# Designing a minibinder against a DUF6998 domain-containing protein from Micrococcaceae

Target sequence: MTTDQAARLAMLTNHELLEMPYALLVELKRRCIIRTADLVGGVGEHLAWRMYGGVLASNGNKAYDLTDPGDRLIQVKARVASRGEGSLKIGLRSTDGFDACLVLLLDPQTLRPLMAREVSQEGVLGMKARKRSLFISDFRAAGIDVLDRASYAWEAVGRDG

Starting binder sequence: SLAKALKIATTFFIIMIQKDDDDEDDEDVDEEALFEKKMKIYRKFANLVLNGKFKKARKLLRKKYGNKLTIIYEMLDEAEAQ

The two are predicted to dock like this:
């Protein structure tokens, strides 16, 4: 936290600080950075949209999150680094509805990407054939490393605000 | 310090608000009720941390989340060492 940020926060009452998370979600929705109260998933989808372009799927779509300009269906899975990567599960029960999966690990303090992997549907199916449950650690060497693209997208969010 | 307390509380909020890993299907979940339960825990935790009650804050989270919040427990340990 910067000195300027600390000074701004010190001007708020305790009640204002406790209510800030709700206000944060409202403002991020207004800026179209997130679409629901699922902050981490929403930021993940937003970064994917900046990475790939195209159109975000409706919020109720369980099969994919994004259609890119080449008509690929992209599923996005984002987790924050709250514990060891071998304990951070990636839920992929249905794989029929996407062409590729973008897996993101985000810094819990900044939401900056720490890992970003694009894995084809076939690649995901191969991983699930070997393991019942998949974790962030399983994706470290999977598919294509797209961390530089994800990081550039994250920086672009900062420039727009 | 206030800055450290807010960083801990904010980090916990981000971790806590994310969807369960197992919620990728069409389960009939009352999302407003789940959000309110999460916000009640957040408010209790944040209040303890803002008042410097780090041991009580850790106990609250250990009871509800066990060992799943390693980064938060580390941040609380660092804050207590001040």
């Amino acid at each position: 936290m910067t000195t300027d940020q600390a000074a701004r926060l010190a001007m708020l009452t305790n009640h204002e600080l406790l209510e800030m998370p709700y206000a944060l979600l409202v403002e991020l929705k207004r800026r179209c950075i997130i679409r629901t109260a699922d902050l981490v998933g929403g930021v993940g989808e937003h970064l994917a949209w900046r990475m790939y372009g195209g159109v975000l799927a409706s919020n109720g779509n369980k099969a994919y999150d994004l259609t890119d300009p080449g008509d690929r269906l992209i599923q996005v899975k984002a987790r924050v680094a709250s514990r060891g990567e071998g304990s951070l599960k990636i839920g992929l029960r249905s794989t029929d509805g996407f062409d590729a999966c973008l897996v993101l690990l985000l810094d819990p303090q900044t939401l900056r990407p720490l890992m970003a992997r694009e894995v084809s549907q076939e690649g995901v199916l191969g991983m699930k054939a070997r393991k019942r449950s998949l974790f962030i650690s399983d994706f470290r060497a999977a598919g294509i490393d797209v961390l530089d693209r994800a990081s550039y997208a994250w920086e672009a969010v900062g420039r727009d605000g | 310090s206030l800055a450290k307390a807010l960083k801990i509380a904010t980090t916990f909020f981000i971790i806590m608000i994310q969807k369960d890993d197992d919620d990728e299907d069409d389960e009939d979940v009352d999302e407003e009720a789940l959000f309110e339960k999460k916000m009640k825990i957040y408010r209790k935790f944040a209040n303890l941390v803002l008042n410097g009650k780090f041991k009580k804050a850790r106990k609250l989270l250990r009871k509800k989340y066990g060992n799943k919040l390693t980064i938060i427990y580390e941040m609380l340990d660092e804050a207590e060492a001040q």

All structures and outcomes here are computational predictions, which real binding may not follow.

## Step 1: Positions 15 and 17

The binder's first helix takes two substitutions, I to E at position 15 and I to M at position 17. I15 lies against target V80, S82 and P108, and I17 against target L39.

The variant ranks level with the start, which is retained. E15 hydrogen-bonds to target S82 and forms a salt bridge with target R83, while M17 still meets L39. The polar gains may be offset by losses, including the backbone hydrogen bond from binder I71 to S82.

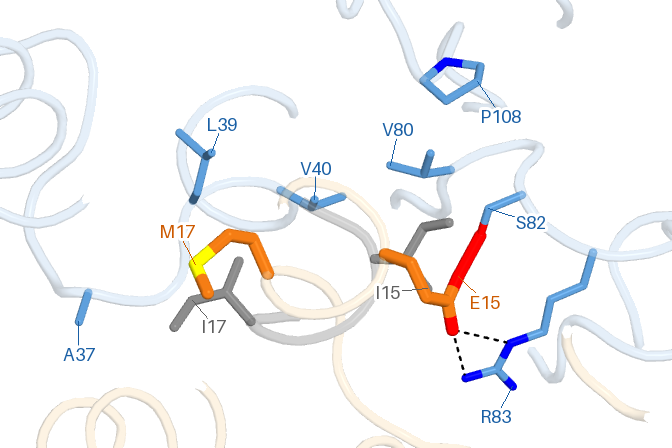
I to E at position 15 and I to M at position 17 near target L39, S82, R83 and P108, with old side chains gray, new ones orange and target residues blue. Each close-up shows one of several predicted models, with close polar atoms joined by dashes; only those that persist from model to model count as bonds in the text.

## Step 2: Positions 27 and 50

Next come E to L at position 27 and L to Y at position 50. Binder E27, in a loop, has no consistent partner, and L50, in the second helix, only grazes target L18.

The score is essentially unchanged, and neither substitution is kept. L27 also finds no regular partner. Y50 reaches target L17, apparently adding too little to matter.

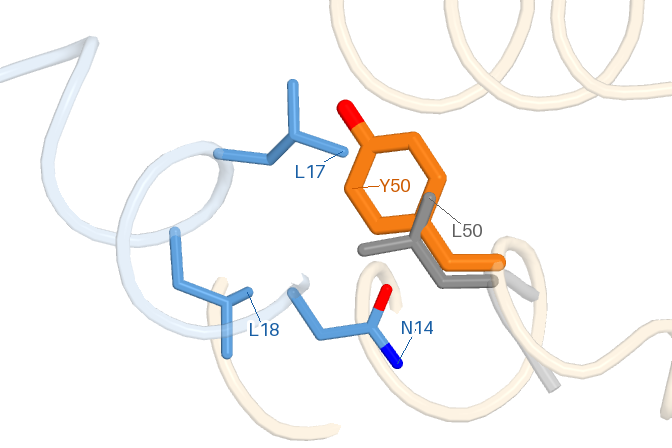
L to Y at position 50, with target N14, L17 and L18.

## Step 3: Position 68

The substitution is K to M at position 68, where the binder's loop lysine rests against target R83.

The two designs rank alike, so lysine stays. M68 only brushes target S82 and R83. Removing a positive charge beside arginine may help about as much as the looser packing hurts.

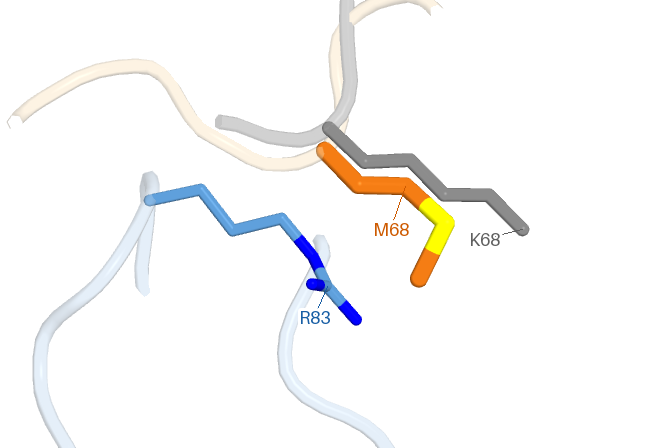
K to M at position 68, beside target R83.

## Step 4: Positions 25 and 35

This step pairs D to E at position 25 with F to W at position 35. Binder D25, in a loop, forms a salt bridge with target R93, and F35, in the second helix, contacts target L25 and A37.

The variant is inferior by the score and is dropped. It cannot be placed reliably on the target. The bulkier tryptophan may not fit, although the longer acid could also be responsible.

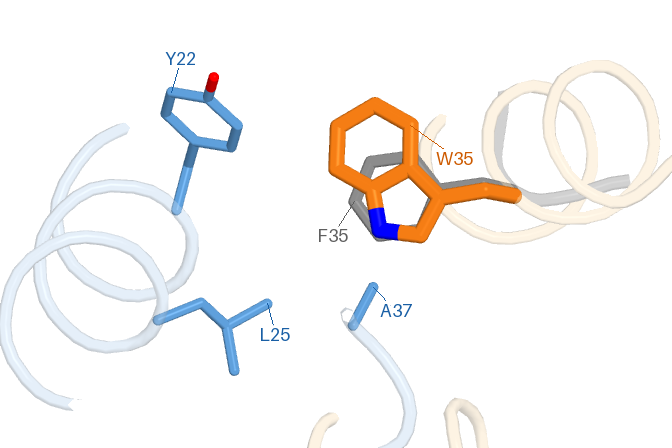
F to W at position 35, with target Y22, L25 and A37.

## Step 5: Positions 24 and 71

The substitutions are E to D at position 24 and I to P at position 71. Binder E24, in a loop, skims target R93. I71, in the fourth helix, touches target S82 and shares a backbone hydrogen bond with it.

The ranking hardly moves, and the start remains the best design so far. D24 grazes target K77 and G91. P71 still touches S82, but proline lacks an amide hydrogen and the backbone bond disappears. New polar contacts, such as binder K19 with target D38, may compensate.

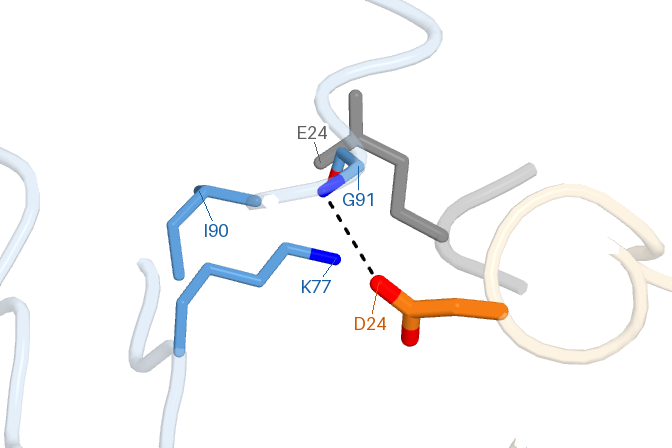
E to D at position 24 near target K77, I90 and G91, with the old binder laid onto the new pose.

## Step 6: Positions 14 and 69

Here the binder receives I to V at position 14 and L to Y at position 69. I14, in the first helix, sits against target P108, and the loop residue L69 lightly touches target S82.

This variant ranks higher, and both substitutions are carried forward. V14 keeps the P108 contact, and Y69 only brushes target S82 and R83. Elsewhere, binder E36 gains a hydrogen bond to target Y22, and binder L50 meets target L17. The binder may settle better overall, but neither substitution can be credited alone.

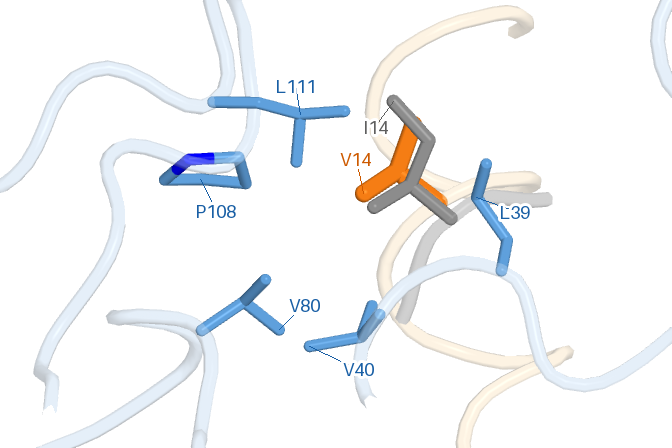
I to V at position 14, among target L39, V40, V80, P108 and L111.

## Step 7: Positions 18 and 71

Q to I at position 18 accompanies I to V at position 71. The binder's loop residue Q18 lies against target V40 and R79, hydrogen-bonding to R79 and to the backbone of A78 and V80. Binder I71 has its backbone bond to target S82.

The pair ranks far lower and is discarded. No dependable pose emerges. Isoleucine cannot reproduce glutamine's side-chain hydrogen bonds, making position 18 the likelier cause, though it is not tested separately.

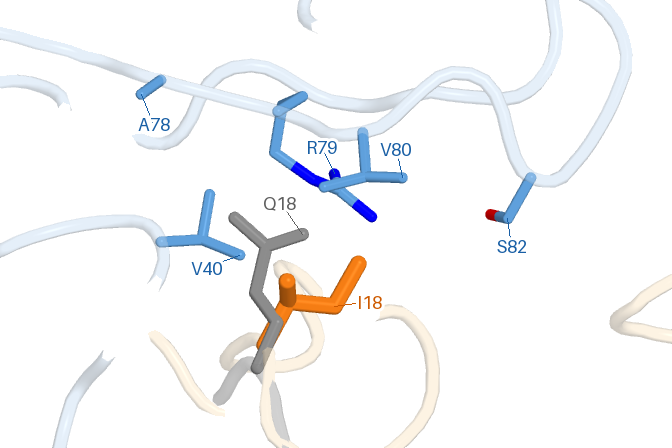
Q to I at position 18, with target V40, A78, R79, V80 and S82.

## Step 8: Positions 27 and 42

This step makes E to I at position 27 and Y to S at position 42. Binder E27 now forms a salt bridge with target K62, and Y42, in the second helix, leans on target P21.

By the score the result is greatly inferior, and it is set aside. Its placement is uncertain. Since leucine was tolerated at position 27 earlier, suspicion falls on losing the aromatic ring, a good partner for proline.

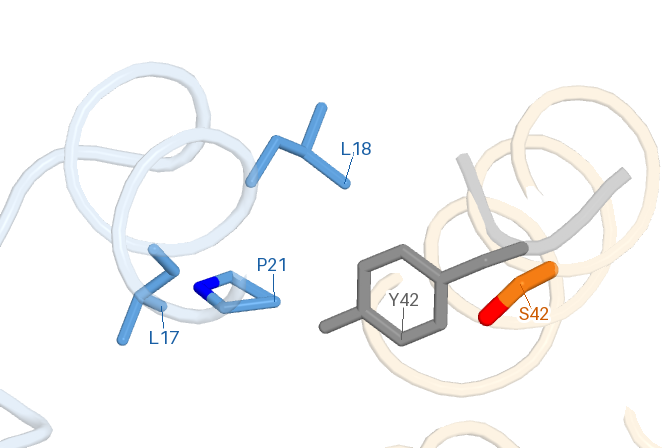
Y to S at position 42, near target L17, L18 and P21.

## Step 9: Positions 6 and 43

The substitutions are L to S at position 6 and R to L at position 43. Binder L6, in the first helix, nestles against target L9 and L17. R43, in the second, hydrogen-bonds to target Y22.

Ranking much lower, this variant is not kept. The prediction yields no trustworthy complex. Small, polar serine probably covers the target's leucines poorly, although leucine at position 43 may contribute.

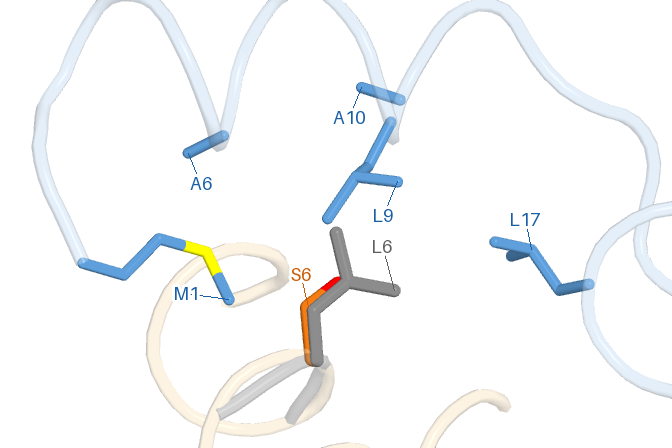
L to S at position 6 near target L9, A10 and L17, with the variant laid onto the earlier design's pose.

## Step 10: Position 10

The single substitution is T to M at position 10, in the binder's first helix, where threonine just reaches target M1.

Methionine is superior by the score and joins the best design so far. M10 lightly touches target M20, P21 and L24, while binder I17 loses contact with target L39. A flexible, nonpolar side chain plausibly suits this hydrophobic patch, though such faint contacts explain the gain only partly.

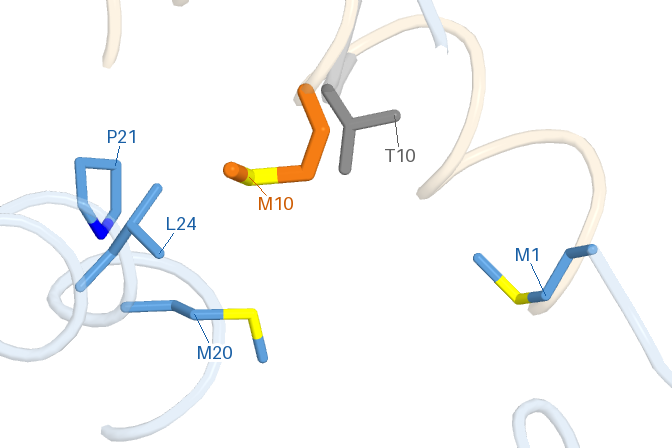
T to M at position 10, with target M1, M20, P21 and L24.

## Step 11: Position 3

Near the start of the same helix comes A to L at position 3. The alanine makes glancing contact with target M1 and A6.

The score shows no real difference, and alanine remains. L3 packs more fully against both residues, but extra contact at this edge of the interface seems to count for little.

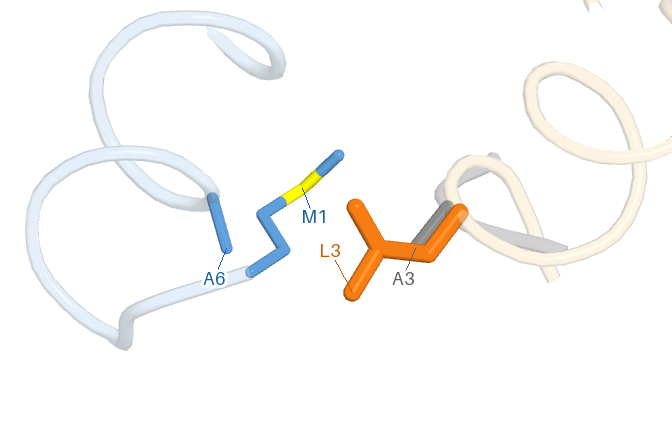
A to L at position 3, beside target M1 and A6.

## Step 12: Positions 36 and 43

The binder's second helix takes E to D at position 36 and R to Q at position 43. Both original residues hydrogen-bond to target Y22.

The variant ranks about equal and is not adopted. The shorter D36 has no lasting contact, while Q43 moves to target L18 and hydrogen-bonds to its backbone. The bonds to Y22 therefore appear replaceable.

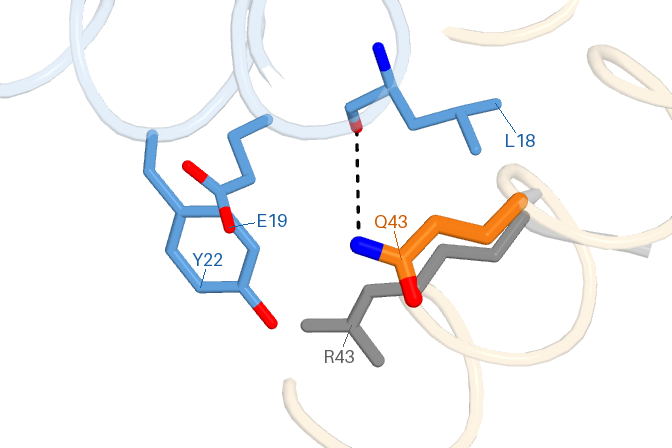
R to Q at position 43, with target L18, E19 and Y22.

## Step 13: Positions 6 and 71

L to V at position 6 is combined with I to A at position 71. Binder L6 contacts target L9 and L17, and I71 touches target S82 and bonds to its backbone.

Together they rank higher, and both are kept. V6 contacts target L9 and M20, and A71 preserves the backbone bond, which needs no large side chain. Binder L2, M10 and M75 gain packing against target L9, P21 and Q109, respectively. Smaller side chains may let the helices sit closer, though the individual contributions are unknown.

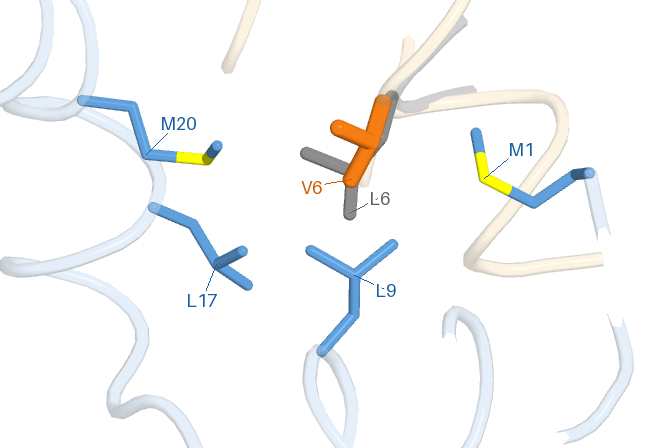
L to V at position 6, among target M1, L9, L17 and M20.

## Step 14: Position 69

The substitution is Y to R at position 69, where the binder's tyrosine grazes target S82 and R83.

Arginine proves inferior by the score, so tyrosine stays. R69 puts a positive charge near R83, and repulsion is the likely cost. Binder Q18 also loses its hydrogen bond to the backbone of target A78, while gaining one to S82.

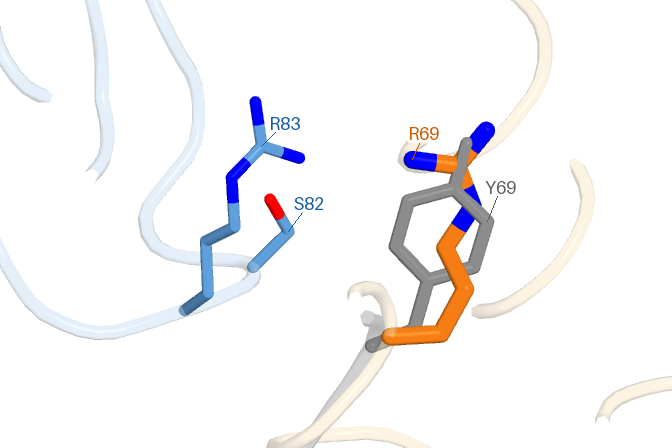
Y to R at position 69, next to target S82 and R83.

## Step 15: Positions 36 and 70

This step joins E to Y at position 36 with T to E at position 70. Binder E36 hydrogen-bonds to target Y22, and T70, in the fourth helix, shares a backbone hydrogen bond with target S82.

The variant ranks lower and is dropped. Y36 has no stable partner. E70 keeps the backbone bond and touches target R83, but binder D20 loses its salt bridges to target R79 and R83. That loss may matter more than the Y22 bond, which step 12 gave up without penalty.

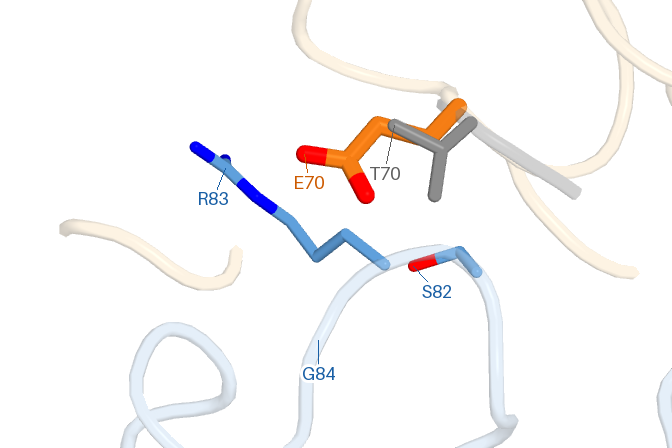
T to E at position 70, with target S82, R83 and G84.

## What this target wants from a binder

The best design overall comes from step 13. It carries V6, M10, V14, Y69 and A71, ranks far higher than the start, and has a confidently predicted interface.

Final binder sequence: SLAKAVKIAMTFFVIMIQKDDDDEDDEDVDEEALFEKKMKIYRKFANLVLNGKFKKARKLLRKKYGNKYTAIYEMLDEAEAQ

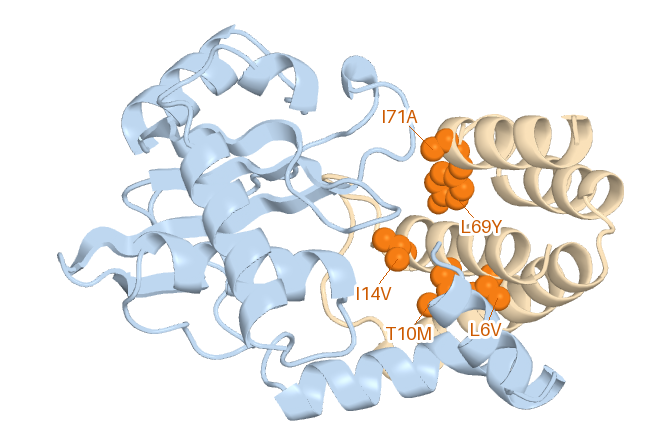
The final complex, with the target pale blue, the binder pale orange and the side chains that differ from the start as orange spheres.

The predictions favor a hydrophobic first helix, with binder V6 against target L9 and M20, M10 and F13 against target P21, and V14 and I15 against target P108. On the second helix, they favor keeping the aromatic F35 near target Y22 and L25, and Y42 on target P21.

Around target residues 78 to 83, they favor polar partners: binder Q18 for hydrogen bonds, an acidic D20 for target R79 and R83, and the backbone of binder positions 70 and 71 for target S82. Alanine is enough at position 71.

The clearest thing to avoid is arginine at binder position 69, beside target R83. Serine at position 6 or 42, isoleucine at 18 and tryptophan at 35 also look unfavorable, though each is seen only alongside another substitution.